# Fitting a nanobody to the exposed sheet of Imm1

A binder for this site had to solve a mixed chemical problem. The target, immunity protein Imm1 from Actinoplanes (possibly a single domain of it), presented β-strands bearing tryptophan and methionine side chains, with acidic groups scattered around them. Covering such a surface means burying nonpolar atoms without stranding nearby charges away from water.

The target sequence: MSSWHFAHESGPVTGEGAVTHLRERVAAGELETWLRHDDGRMLGVVTNGNRAMVMAMDEFGDPSRHAVDPDANGEESGYRLSNGQVDRYDNRDTIPLGTALDVVRELIDHGRWPAEVAWQDDRN

The starting nanobody: DVQLQASGGGSVQAGGSLRLSCVASQNNKRLFSMGWYRQVPGSQRERVALILEGFVEYAGSVEGRFTISRDNAKNSIYLQMNNLKPEDSAVYYCRASSFKAYWGQGTQVTVSS

Residues are numbered sequentially along each chain, not by an antibody convention. All structures and effects on binding described here came from computation rather than experiment. Each variant was made from, and compared with, the working design, meaning the best one up to that point.

## The CDR3 and CDR1 contacts

The first replacement was R95E, in CDR3. The binder's arginine had formed a salt bridge with target D62 and a hydrogen bond to the backbone of target G61. R95E seemed to diminish predicted affinity. No reliable pose emerged, but glutamate would plausibly repel D62, and it cannot donate that hydrogen bond.

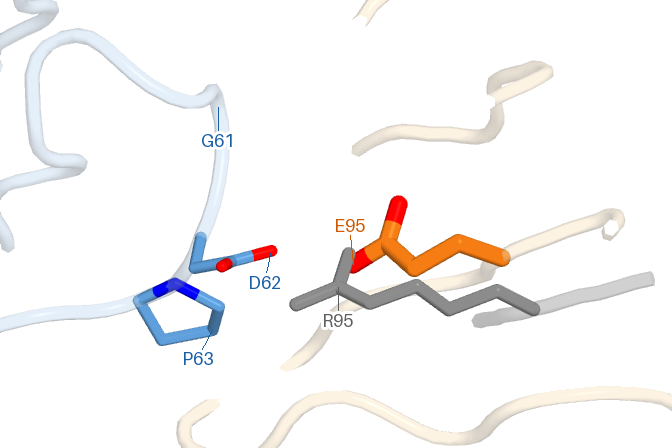
R95E beside target G61, D62 and P63, with the old side chain gray, the new one orange and target residues blue. Dashes in these pictures mark polar contacts in a single prediction; the text goes by what most predictions agree on, which may be fewer bonds.

K29S changed a CDR1 residue that had made a backbone hydrogen bond with target Q85. This variant was predicted to bind about as well as the working design. Serine only grazed Q85, suggesting that the lysine had contributed little. The starting sequence stayed in place.

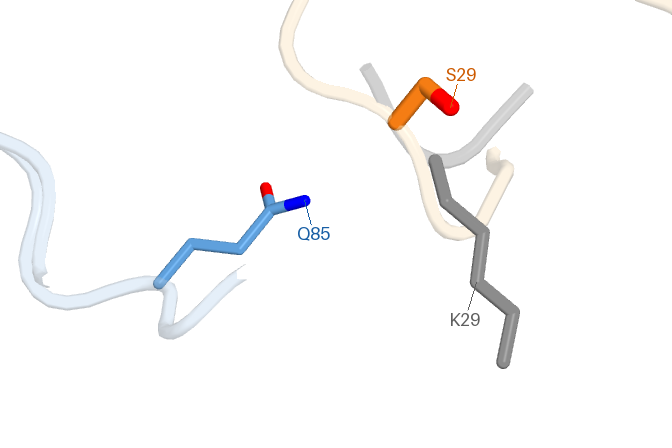
K29S beside target Q85.

F32V/F99S replaced two binder phenylalanines: F32 in CDR1 had rested on target W34 and M55, and F99 in CDR3 on target M53 and H66. Computationally, this binder compared very unfavorably with the working design. It had no dependable pose. Losing so much nonpolar surface was a likely cause, though the blame could not be divided between the replacements.

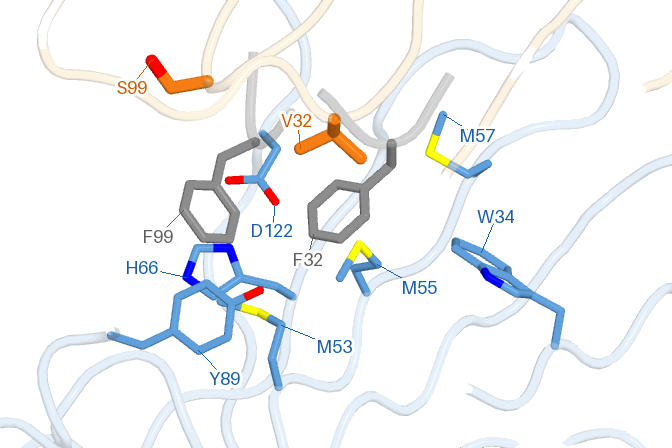
F32V/F99S with target W34, M53, M55, M57, H66, Y89 and D122.

F32N/S33R changed the same CDR1 ring and its neighbor, a serine lying against target M57. Set against the working design, this variant was a far weaker binder in the prediction. Again the pose was uncertain. A polar amide may have suited the nonpolar patch poorly, arginine may have been too long for its space, or both.

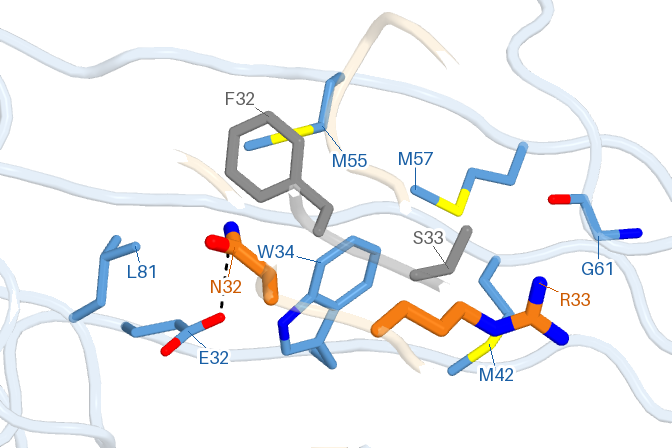
F32N/S33R with target E32, W34, M42, M55, M57, G61 and L81.

## CDR2 and the strands beneath it

F55Y added a hydroxyl to a CDR2 ring that had leaned on target R36 and M42. The replacement appeared to help predicted binding. Tyrosine kept both partners, while binder F32, Y37 and R47 gained packing against target L81, F60 and E59, respectively. A ring with a polar tip may suit this partly charged spot, although the contacts showed no specific role for the hydroxyl. F55Y entered the working design.

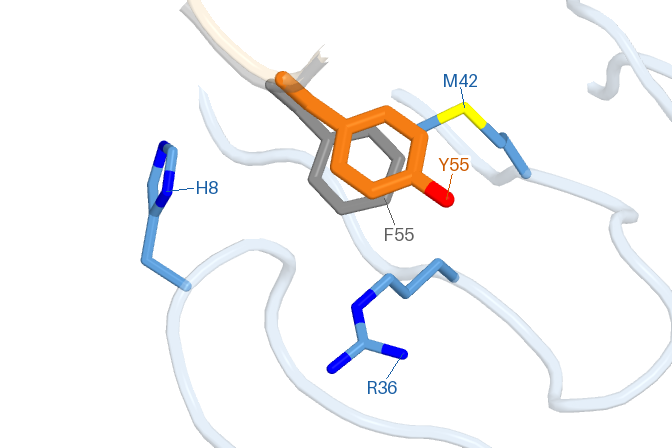
F55Y with target H8, R36 and M42.

E53A shortened a binder glutamate that had touched target W34 and hydrogen-bonded to target S82, while lying close to the target's acidic E32. The computed verdict was favorable. A53 made a backbone hydrogen bond with target H8, and binder F32 traded its contact with target L81 for one with target M53. Relief from like-charge repulsion probably outweighed the lost side-chain contacts. E53A was carried forward.

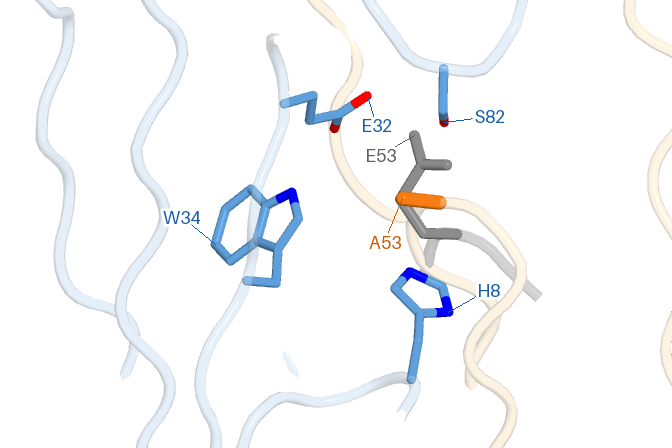
E53A with target H8, E32, W34 and S82.

## Across the three binding loops

R95E/F99N altered two CDR3 residues. Binder R95 had paired with target D62, and F99 had covered target M53, M55, H66 and D93. The pair seemed to lower modelled affinity. The nanobody adopted a different pose, in which E95 merely brushed target N124 and N99 found no lasting partner. R95E alone had already been unfavorable in the starting design, so the asparagine's share remained unclear.

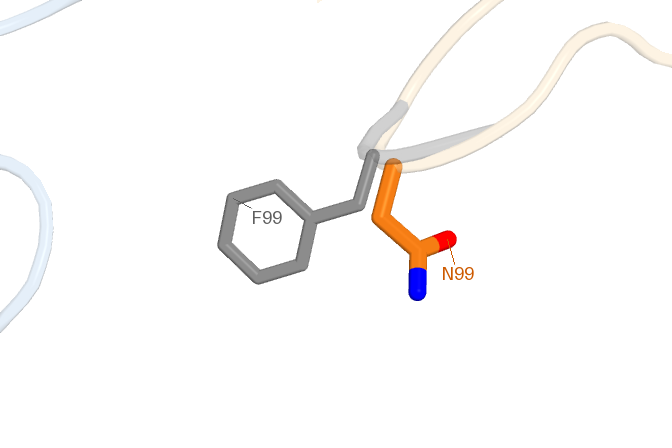
F99N, with the old binder laid onto the new pose and no target residue close enough to draw.

G54F placed a ring at a CDR2 position where glycine had only skimmed target H8. This variant was expected to bind worse. The phenylalanine reached target H8 and S82, and binder Y55 and E57 gained a hydrogen bond and a salt bridge, respectively, with target R36. However, binder A53 lost its backbone bond to H8. The loop may have needed glycine's flexibility; the added contacts did not guarantee a better fit.

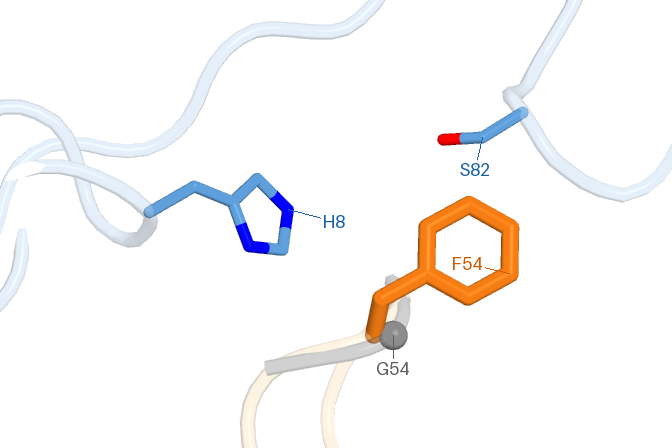
G54F with target H8 and S82.

L52V/A101L trimmed one side chain and extended another. L52 in CDR2 had contacted target W34, M42 and M57, whereas A101 in CDR3 had scarcely reached target P63. In the calculation, this binder compared favorably with the working design. V52 kept W34 and M42, L101 settled against P63, and binder R95 gained a hydrogen bond to the backbone of target F60. Covering the proline or easing the fit at position 52 could each have helped. Neither replacement was tested alone, and both were kept.

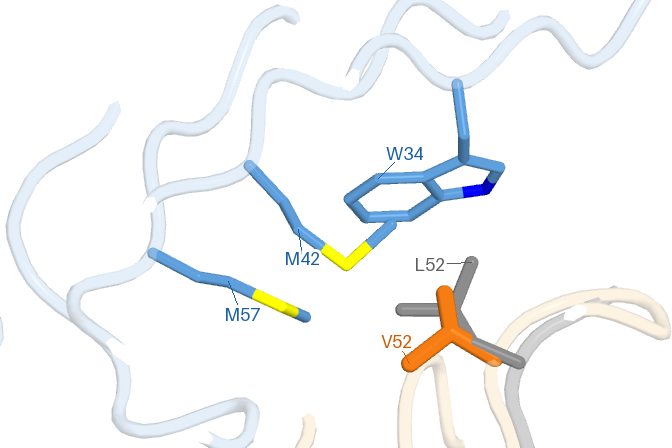
L52V with target W34, M42 and M57.

S33I/L101F enlarged two binder residues. S33 had touched target M57 and hydrogen-bonded to the backbone of target G61, while L101 had covered target P63. Relative to the working design, this was a weaker predicted binder. I33 contacted target W34, M57 and G61 without the hydrogen bond, F101 touched target P63 and N124, and binder L50 lost G61. Extra bulk at either position may have disturbed the fit.

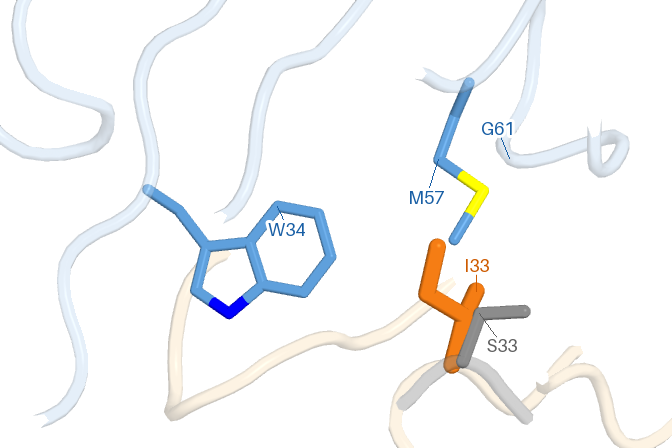
S33I with target W34, M57 and G61.

S33G/Y55H removed that same serine side chain and replaced the binder tyrosine that had lain against target A7, R36 and M42. The combination appeared to hurt predicted binding badly. G33 held no stable contact, and H55 kept A7 and R36 but lost M42. Despite some new contacts, including a salt bridge from binder E57 to R36, packing around target F60 and G61 thinned. Both smaller residues probably left surface uncovered, though their effects were not separated.

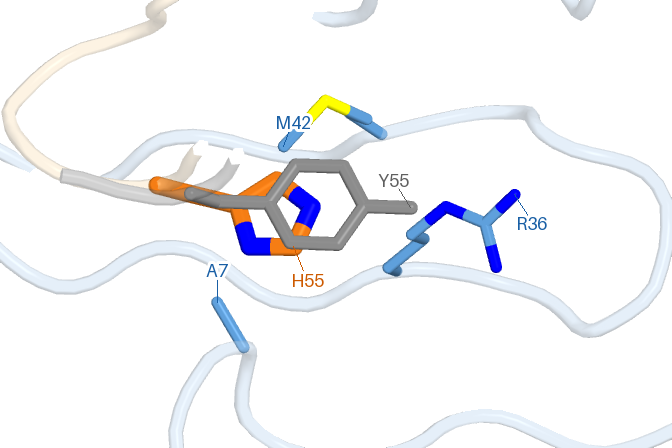
Y55H with target A7, R36 and M42.

## The methionine patch and its rim

F32L/S33A revisited CDR1, where F32 had spanned target W34, M53, M55 and Y89, and S33 had engaged target M57 and G61. The computed verdict was neutral. L32 touched target W34 and L81, A33 kept M57, and binder F99 picked up Y89. Evidently this pair could do without both the ring and the serine's hydrogen bond, perhaps because F99 compensated. The working design was unchanged.

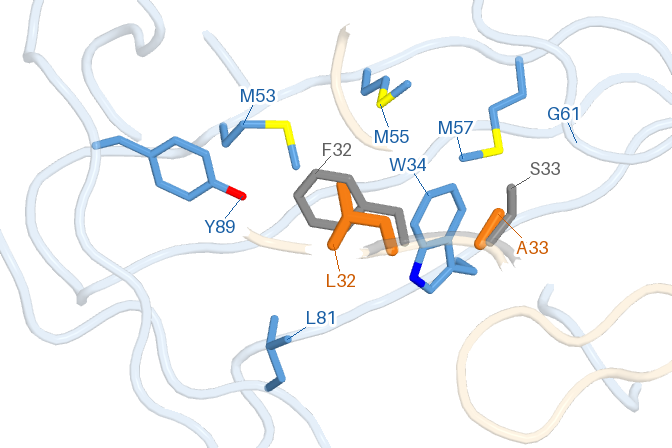
F32L/S33A with target W34, M53, M55, M57, G61, L81 and Y89.

F32I replaced only the phenylalanine, with its contacts to target W34, M53, M55 and Y89. It seemed to reduce predicted affinity. Isoleucine retained W34 and M55, and F99 again picked up Y89, but binder S33 lost its bond to target G61 and binder L50 lost target F60 and G61. Isoleucine branches closer to the backbone than leucine and may have fitted less easily, although leucine was only tried alongside S33A.

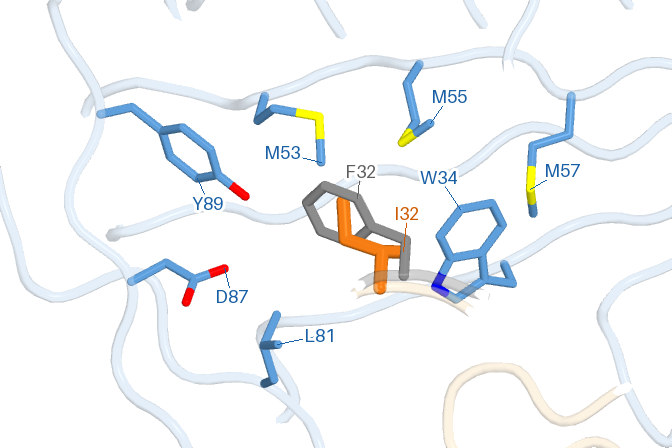
F32I with target W34, M53, M55, M57, L81, D87 and Y89.

S97D introduced a charge where a CDR3 serine had sat against target P63. This variant was predicted to bind far worse. Aspartate still touched the proline, but the pose shifted, breaking binder S33's bond to target G61 and pulling binder Y37 and L50 off target F60. Burying a carboxylate here, one residue along from target D62, was probably costly.

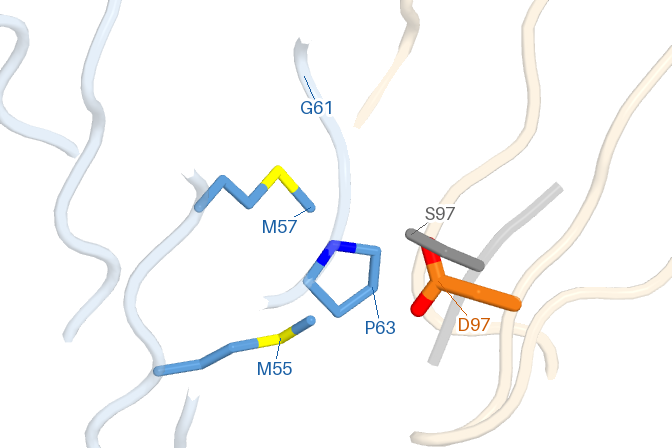
S97D with target M55, M57, G61 and P63.

F99I exchanged the CDR3 ring that had covered target M53, M55, H66 and D93 for a branched chain. Computationally, this binder fell far short of the working design. I99 kept only M53 and H66. Binder R47 gained hydrogen bonds to the backbone of target E59 and F60, but binder Y37 and L50 lost their packing on that stretch. Since isoleucine is also nonpolar, the breadth and flatness of the ring probably mattered.

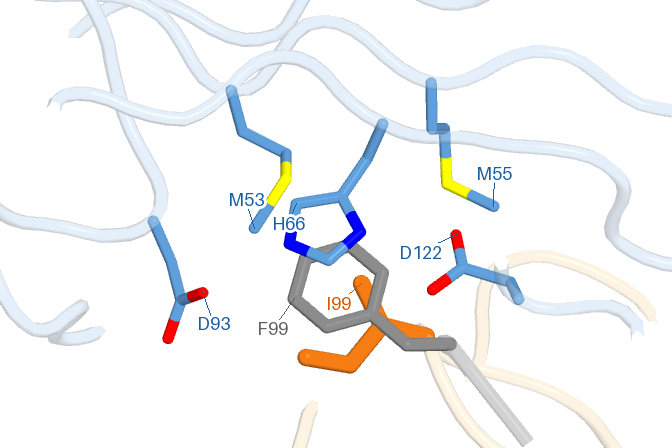
F99I with target M53, M55, H66, D93 and D122.

R30K swapped one positive residue for another in CDR1, where arginine had touched target L81 and formed a salt bridge with target D87. The variant was an equivalent binder in the prediction. Lysine lay against target D87 and Y89 without the bridge, suggesting that this particular ion pair was dispensable. R30 stayed.

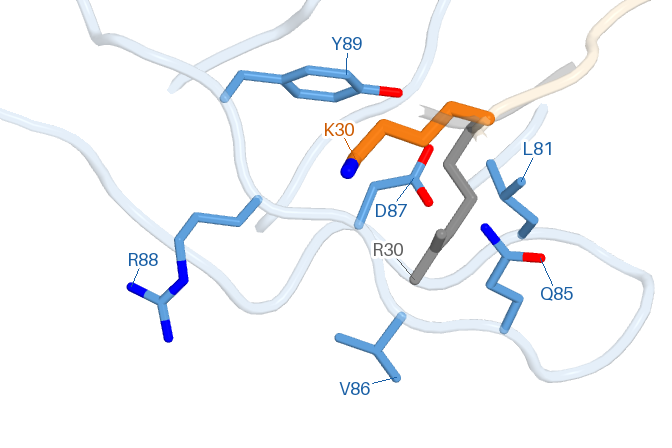
R30K with target L81, Q85, V86, D87, R88 and Y89.

## The whole interface

The best design carried L52V/E53A/F55Y/A101L. It was predicted to bind far better than the starting nanobody, and its interface was modelled with confidence.

Its sequence: DVQLQASGGGSVQAGGSLRLSCVASQNNKRLFSMGWYRQVPGSQRERVALIVAGYVEYAGSVEGRFTISRDNAKNSIYLQMNNLKPEDSAVYYCRASSFKLYWGQGTQVTVSS

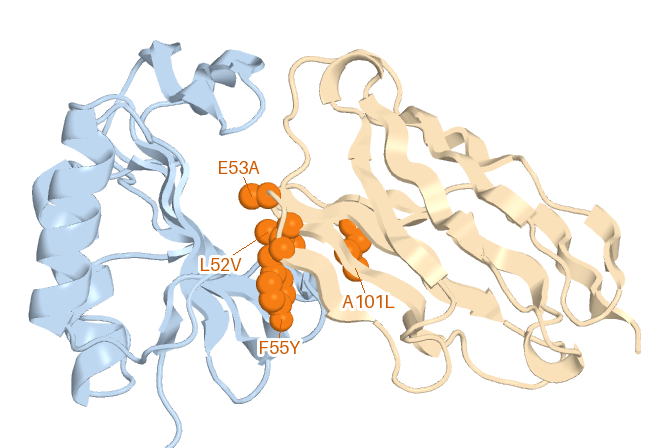
The final complex, with the target pale blue, the binder pale orange and side chains that differ from the start as orange spheres.

The predictions favored broad nonpolar cover over target W34, M53 and M55, supplied by phenylalanines at binder positions 99 and 32. Isoleucine fell short at both, although leucine at 32 was tolerated together with alanine at 33. They also favored arginine at binder position 95, facing target D62 and the neighboring backbone, and tyrosine at 55, over target R36 and M42. Valine at 52 and leucine at 101 were supported as a pair.

Small residues suited the remaining close contacts: serine or alanine at binder position 33, alanine at 53, glycine at 54 and serine at 97. Positions 29 and 30 accepted the replacements tried. The predictions argued against a ring at 54, against disturbing the packing around target F60 and G61, and, most consistently, against acidic side chains at binder positions 53, 95 and 97, where the target offered negative charge of its own nearby.